Client: My target is a 2Fe-2S ferredoxin-type domain-containing protein from Flavobacteriales, possibly just one domain of it.

Target sequence: MSDTKTTLTILVDEETHVIEMKPKQSVLEAALKNEIDAPYSCQGGVCSTCIARITEGKATMANNQILTDGEIAEGLILTCQAHPTTPTISIDYDDV

Starting 91-residue minibinder: YEEEERIIEEIIQQAQAAIAPIQQQLQQAQQQGGQSGNLQQQIQQLLRLKARLLRFFRKEARERFRERFPKGRQRRRALRKFRRKLQKIFP

Where does it sit?

Consultant: Its second and third helices lie against a largely loop-built site, where acidic target residues, including D13, E14, D37, E71 and D94, accompany nonpolar ones such as P39, I51, I66 and V96. Every structure and binding effect here is computed, not measured, however plausible it sounds.

Client: Take the binder's A to L at position 51, in helix 2, and P to V at position 91, its last residue. A51 grazes target S48 and I66, and P91 grazes S41 and T49.

Consultant: The pair is expected to enhance affinity, so this mutant becomes the incumbent, our best so far. L51 packs against target S48, while V91 only brushes S41. Leucine may fill the space better, though binder Q44 and R48 also gain polar contacts.

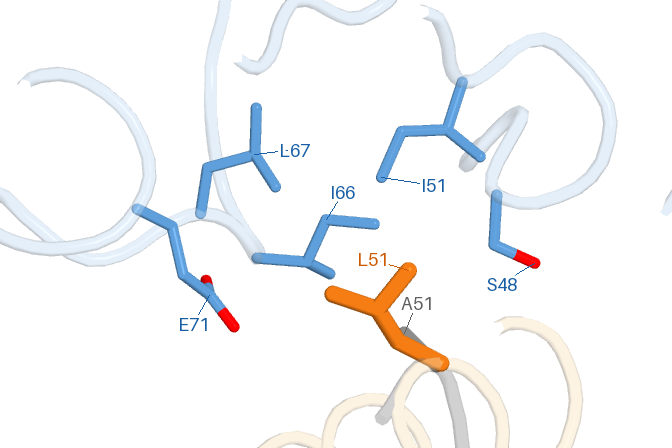
A to L at position 51 near target S48, I51 and I66, with old side chains gray, new ones orange and target residues blue. Only one of the repeated predictions is pictured each time, with dashes for its possible hydrogen bonds; only those that persist from model to model count as bonds in the text.

Client: What about R to I at position 62, R to V at position 80 and R to M at position 83? R62 pairs with target D95; in helix 3, R80 lies against target D13 and R83 bridges D13 and D37.

Consultant: Computed binding goes down, and the incumbent stays. The binder shifts, putting V80 on target P39 and M83 on T49, with I62 hardly engaged. Nonpolar side chains cannot form salt bridges, which probably loosens the original pose.

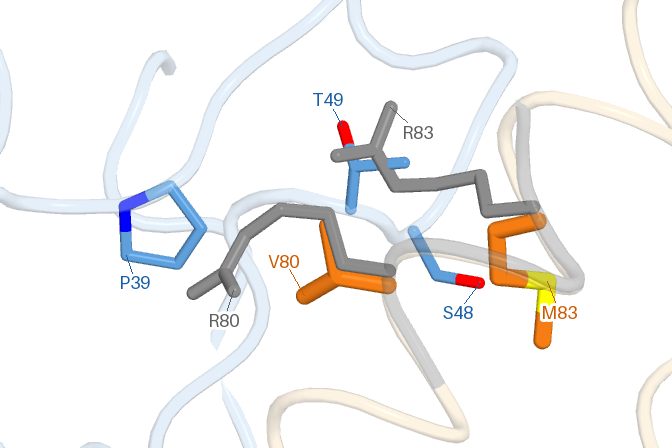
R to M at position 83 and R to V at position 80 near target P39 and T49, with the old binder overlaid on the new pose.

Client: And I to V at position 22, with L to W at position 54? I22, in helix 1, has no steady target contact; L54 rests on target S48.

Consultant: The predicted effect is positive, and both mutations carry forward. W54 reaches target P39 and T49, and binder R58 gains a salt bridge to D94. The broad indole ring plausibly covers more surface, though V22, still making no contact, may contribute.

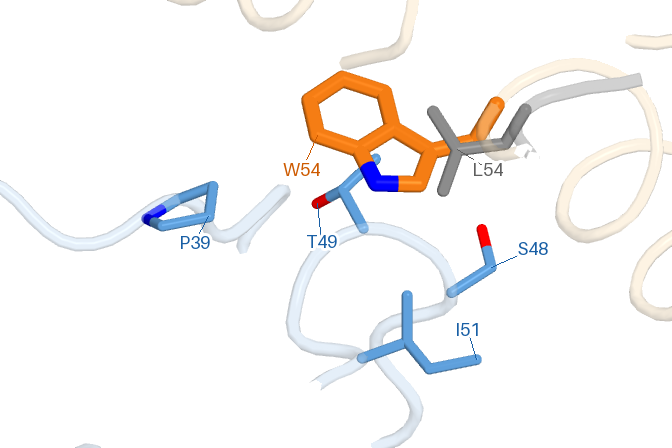
L to W at position 54, beside target P39, S48 and T49.

Client: Consider E to R at position 2, G to P at position 33 and R to K at position 48. Only R48 touches the target, bridging E71, packing on I66 and hydrogen-bonding to its backbone.

Consultant: This mutant is predicted to stabilize the complex and becomes the incumbent. K48 keeps only the I66 packing, and R2 and P33 make no lasting contact, so the contacts don't explain the gain.

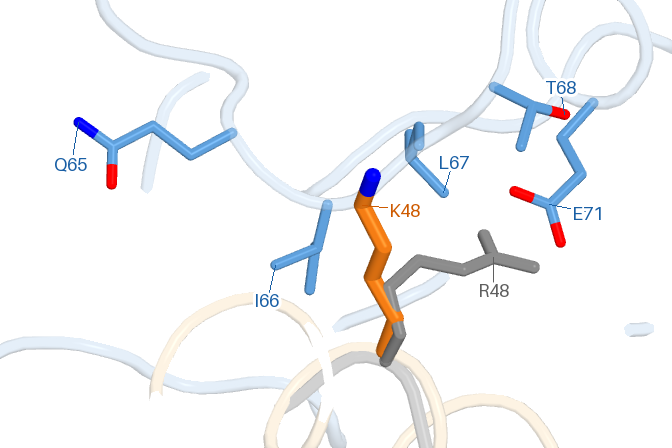
R to K at position 48, near target I66 and E71.

Client: How about K to S at position 50, L to A at position 79 and R to E at position 83? K50 skims target S48, L79 leans on E14, and R83 bridges D13 and D37.

Consultant: Computed binding goes down sharply, so we discard them. In an altered pose, S50 and A79 lack contacts and E83 hydrogen-bonds to target S48. Repulsion between glutamate and the two aspartates is a likely contributor.

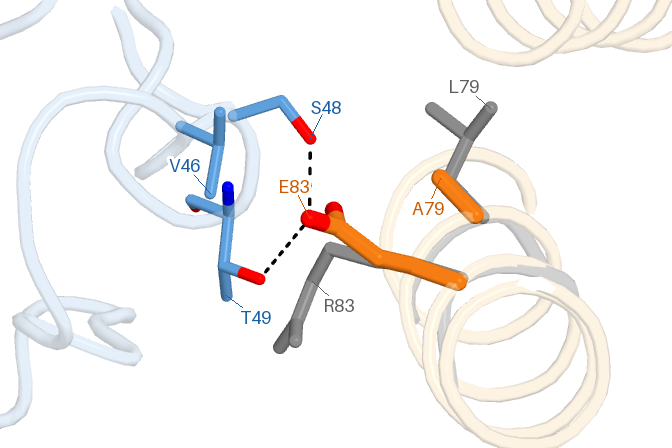
R to E at position 83 and L to A at position 79, with target S48 and T49 and the old binder overlaid on the new pose.

Client: Suppose we take L to Q at position 49 and K to R at position 59, helix 2 residues with no steady target contact.

Consultant: That is expected to reduce affinity; the incumbent holds. R59 gains a hydrogen bond to the target's V96 backbone and Q49 stays uninvolved, but binder R62 loses its bond to D94 and R76 its bridge to E15. The losses may outweigh the gain.

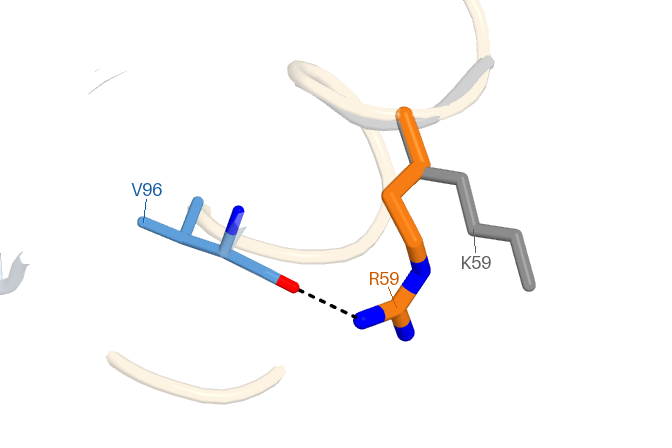
K to R at position 59, beside target V96.

Client: What of R to W at position 55, R to E at position 75 and R to W at position 83? R55 bridges target E71 and E74, R75 bridges E14, and R83 bridges D13 and D37.

Consultant: The predicted effect is strongly negative, and none is kept. No reliable pose emerges, so the new contacts are unknown. Removing positive charge opposite three acidic patches, and adding a negative one, presumably costs too much.

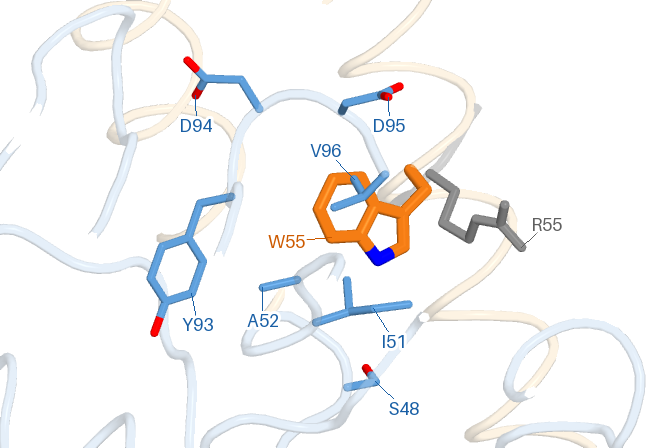
R to W at position 55 near target I51 and V96, with the mutant overlaid on the earlier pose.

Client: Within helix 2, take L to M at position 47, K to E at position 50 and W to P at position 54. L47 touches target I66, K50 grazes S48, and W54 covers P39 and T49.

Consultant: They are predicted to destabilize the complex severely and are dropped. M47 and E50 lack steady contacts, and P54 only skims target S48. Proline removes the large ring and probably distorts the helix, which would fit neighboring K48, L51 and R55 losing contacts too.

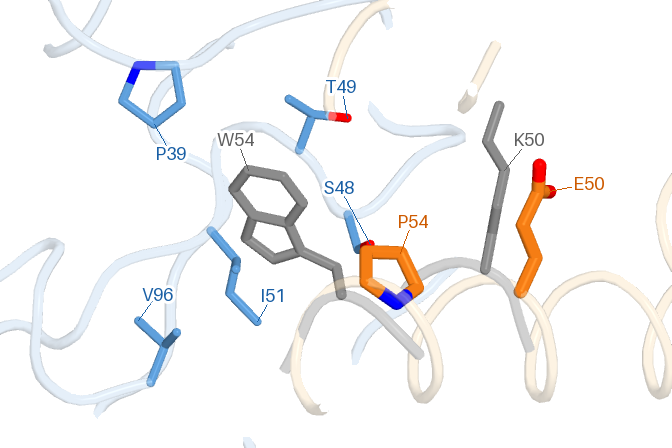
W to P at position 54 and K to E at position 50, near target P39, S48 and T49.

Client: And K to T at position 50 with R to N at position 62? K50 lightly touches target S48; R62 bridges D95 and hydrogen-bonds to the D94 backbone.

Consultant: Computed binding goes down, leaving the incumbent in place. T50 packs against target S48, and N62 keeps the backbone bond, but neutral asparagine gives up the salt bridge. That may matter, as may binder R66 and R76 losing their bridges.

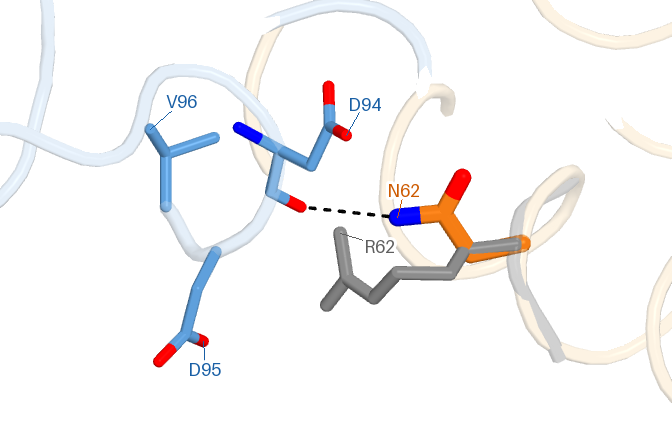
R to N at position 62, near target D94 and D95.

Client: Now Q to N at position 44, R to K at position 75 and R to Y at position 84. Q44 hydrogen-bonds to the target's Q65 backbone, R75 bridges E14, and R84 bridges D37.

Consultant: This set is expected to reduce affinity greatly and is not retained. K75 keeps its bridge, but the shorter N44 scarcely reaches target Q65, and Y84 offers D37 a hydrogen bond and packing without charge. Lost reach and charge could both count, and binder R66 and R76 again lose bridges.

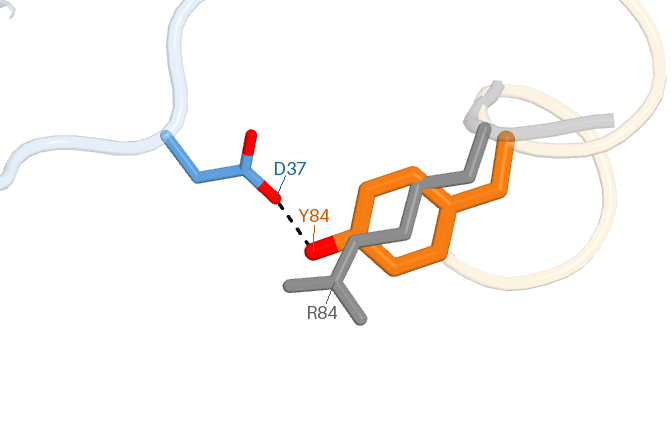
R to Y at position 84, beside target D37.

Client: What happens with Y to S at position 1, I to A at position 89 and V to A at position 91? Of these residues near the binder's ends, only V91 even brushes the target, at S41.

Consultant: Computed binding goes up, making this the incumbent. None of the new residues holds a target contact. Binder R58 gains packing on target V96, but that hardly explains the result.

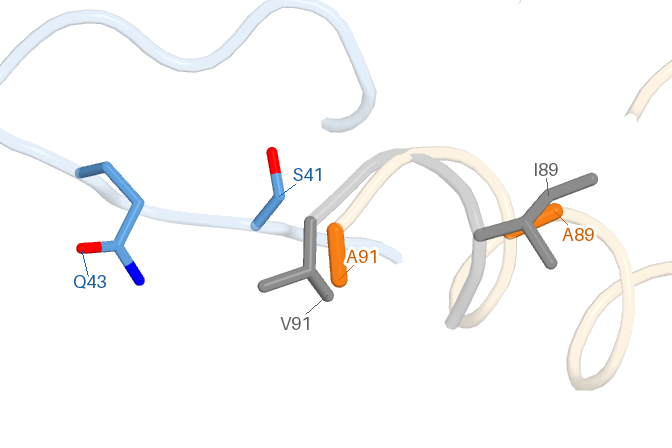
V to A at position 91 and I to A at position 89, with target S41 and Q43.

Client: How do R to W at position 80 and R to A at position 84 fare? R80 now bridges target E15 and lies against D13; R84 bridges D37.

Consultant: They are predicted to destabilize the complex markedly, so both arginines stay. W80 merely grazes target D37, and A84 loses contact. Two salt bridges vanish, suggesting that bulk cannot replace charge here.

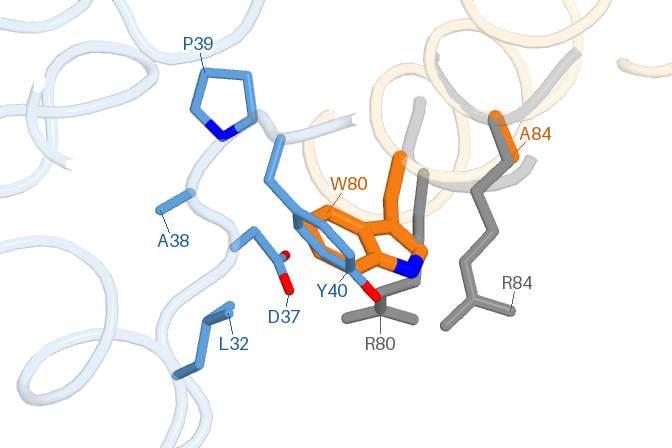
R to W at position 80 and R to A at position 84 near target D37, with the old binder overlaid on the new pose.

Client: Take R to H at position 62, R to Y at position 75 and R to M at position 80. These arginines bridge target D95, E14 and E15, respectively.

Consultant: The predicted effect is negative, and the incumbent stands. H62 packs against target D94, Y75 against E14 and M80 against D13. Packing seems a poor substitute for the bridges, even with binder K71 forming a new one to E14.

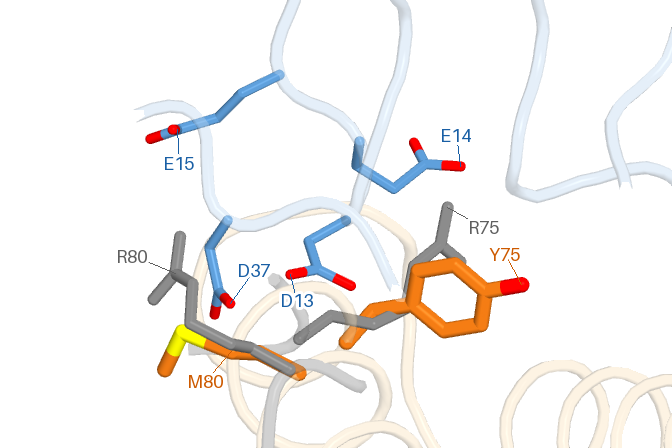
R to M at position 80 and R to Y at position 75, near target D13, E14 and E15.

Client: And R to K at positions 75, 80 and 83? They pair with target E14, E15, and both D13 and D37, in that order.

Consultant: Affinity is expected to be reduced, so the lysines are rejected. K75 and K83 keep their bridges, but K80 loses target E15 and K83 stops packing on D37. Since charge is unchanged, arginine's reach and broad guanidinium group may matter.

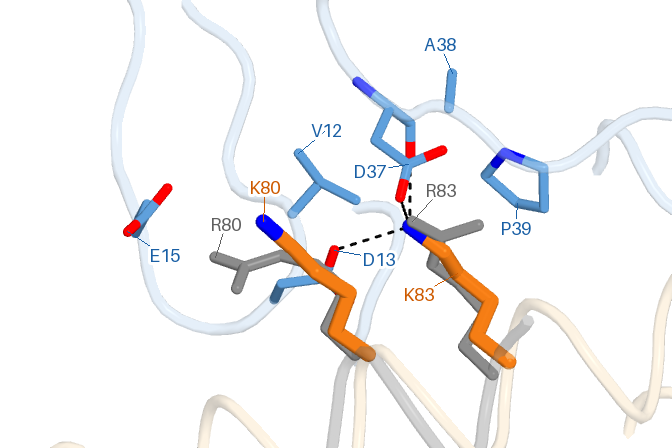
R to K at positions 83 and 80, near target D13, E15 and D37.

Client: What about R to Y at position 66 and R to A at position 76? R66 just grazes target E14, while R76 rests on E14 and E15.

Consultant: Computed binding is about unchanged, and we keep the incumbent. Y66 brushes target E14, and A76 brushes D13 and E14. Neither arginine forms a salt bridge in the incumbent, which may explain the tolerance.

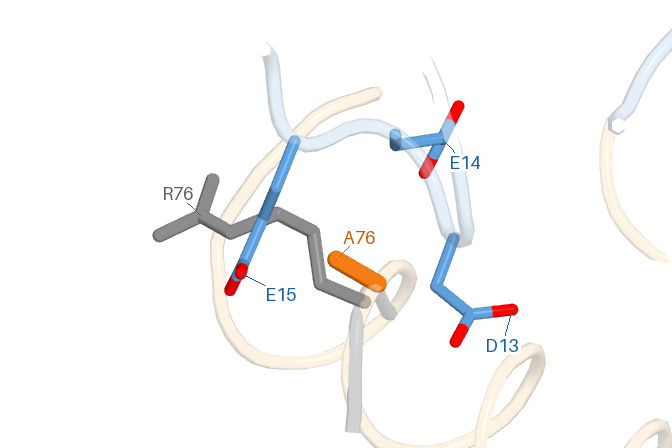
R to A at position 76, near target D13, E14 and E15.

Client: Consider R to L at position 55 with R to Y at position 84. R55 packs on target I51 and V96, bonds to the V96 backbone and bridges E71 and E74, despite target R53 nearby. R84 bridges D37.

Consultant: Computed binding goes down steeply, and neither carries forward. L55 preserves the packing but none of the polar bonds, and Y84 has no steady contact. The lost bridges probably outweigh any relief from R53's like charge.

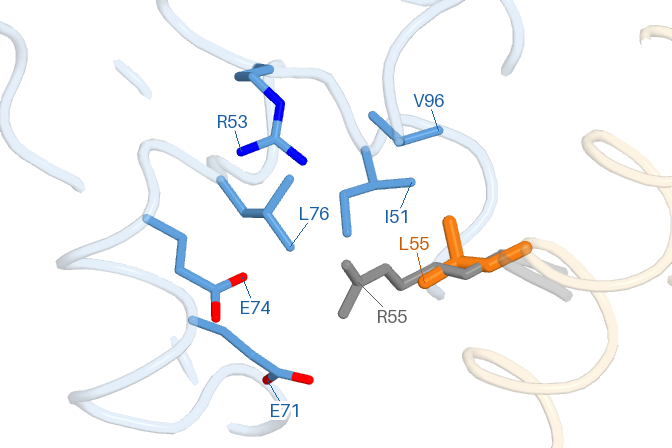
R to L at position 55, among target I51, E71, E74 and V96.

Client: And R to N at position 58 with R to I at position 83? R58 bridges target D94, bonds to the Y93 backbone and packs on V96; R83 holds D13, D37 and P39.

Consultant: The pair is predicted to destabilize the complex greatly and is set aside. The pose is too uncertain to assign contacts. Each arginine combines charge pairing, backbone bonding and packing, which these shorter, neutral residues are unlikely to reproduce.

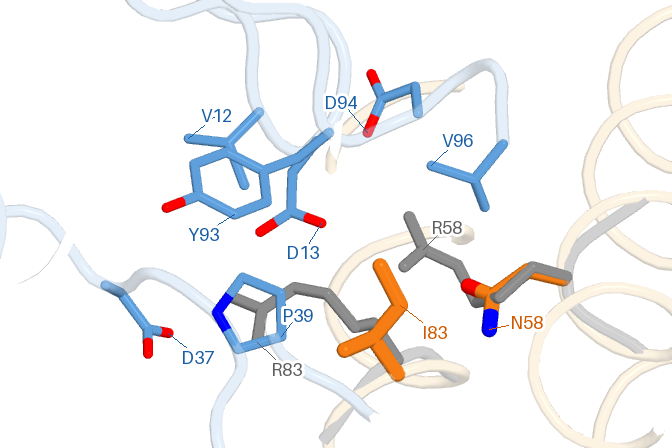
R to I at position 83 and R to N at position 58 near target D13, D37 and D94, with the mutant overlaid on the earlier pose.

Client: Which design comes out best?

Consultant: The incumbent carrying S1, R2, V22, P33, K48, L51, W54, A89 and A91. It has a confidently modelled interface and is expected to bind far more strongly than the start.

Its sequence: SREEERIIEEIIQQAQAAIAPVQQQLQQAQQQPGQSGNLQQQIQQLLKLKLRLWRFFRKEARERFRERFPKGRQRRRALRKFRRKLQKAFA

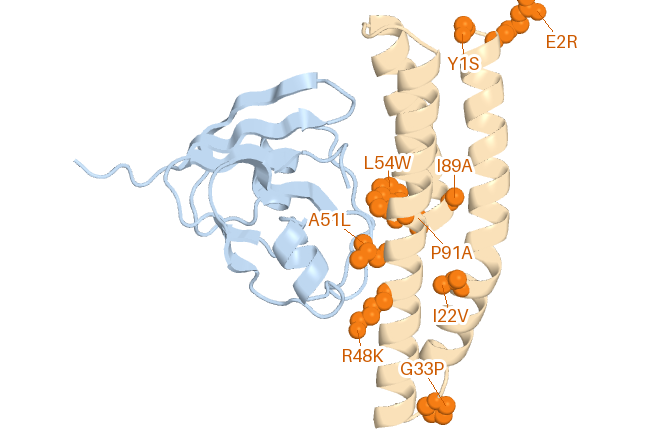
The final complex, with the target pale blue, the binder pale orange and side chains that differ from the start as orange spheres.

Client: So what does this target want?

Consultant: The predictions favor arginines facing its acids: binder R55 opposite E71 and E74, R58 and R62 opposite D94 and D95, and R75, R80, R83 and R84 along D13, E14, E15 and D37. They also favor large nonpolar side chains between those patches, with L51 on target S48, I51 and I66, and W54 on P39 and T49. Binder positions 66 and 76 appear tolerant, and lysine serves at 48.

Every mutant changes several residues, so individual roles remain inferences. Still, the predictions argue against proline within helix 2, and against replacing those bridging arginines with acidic or neutral residues, or even several at once with lysine.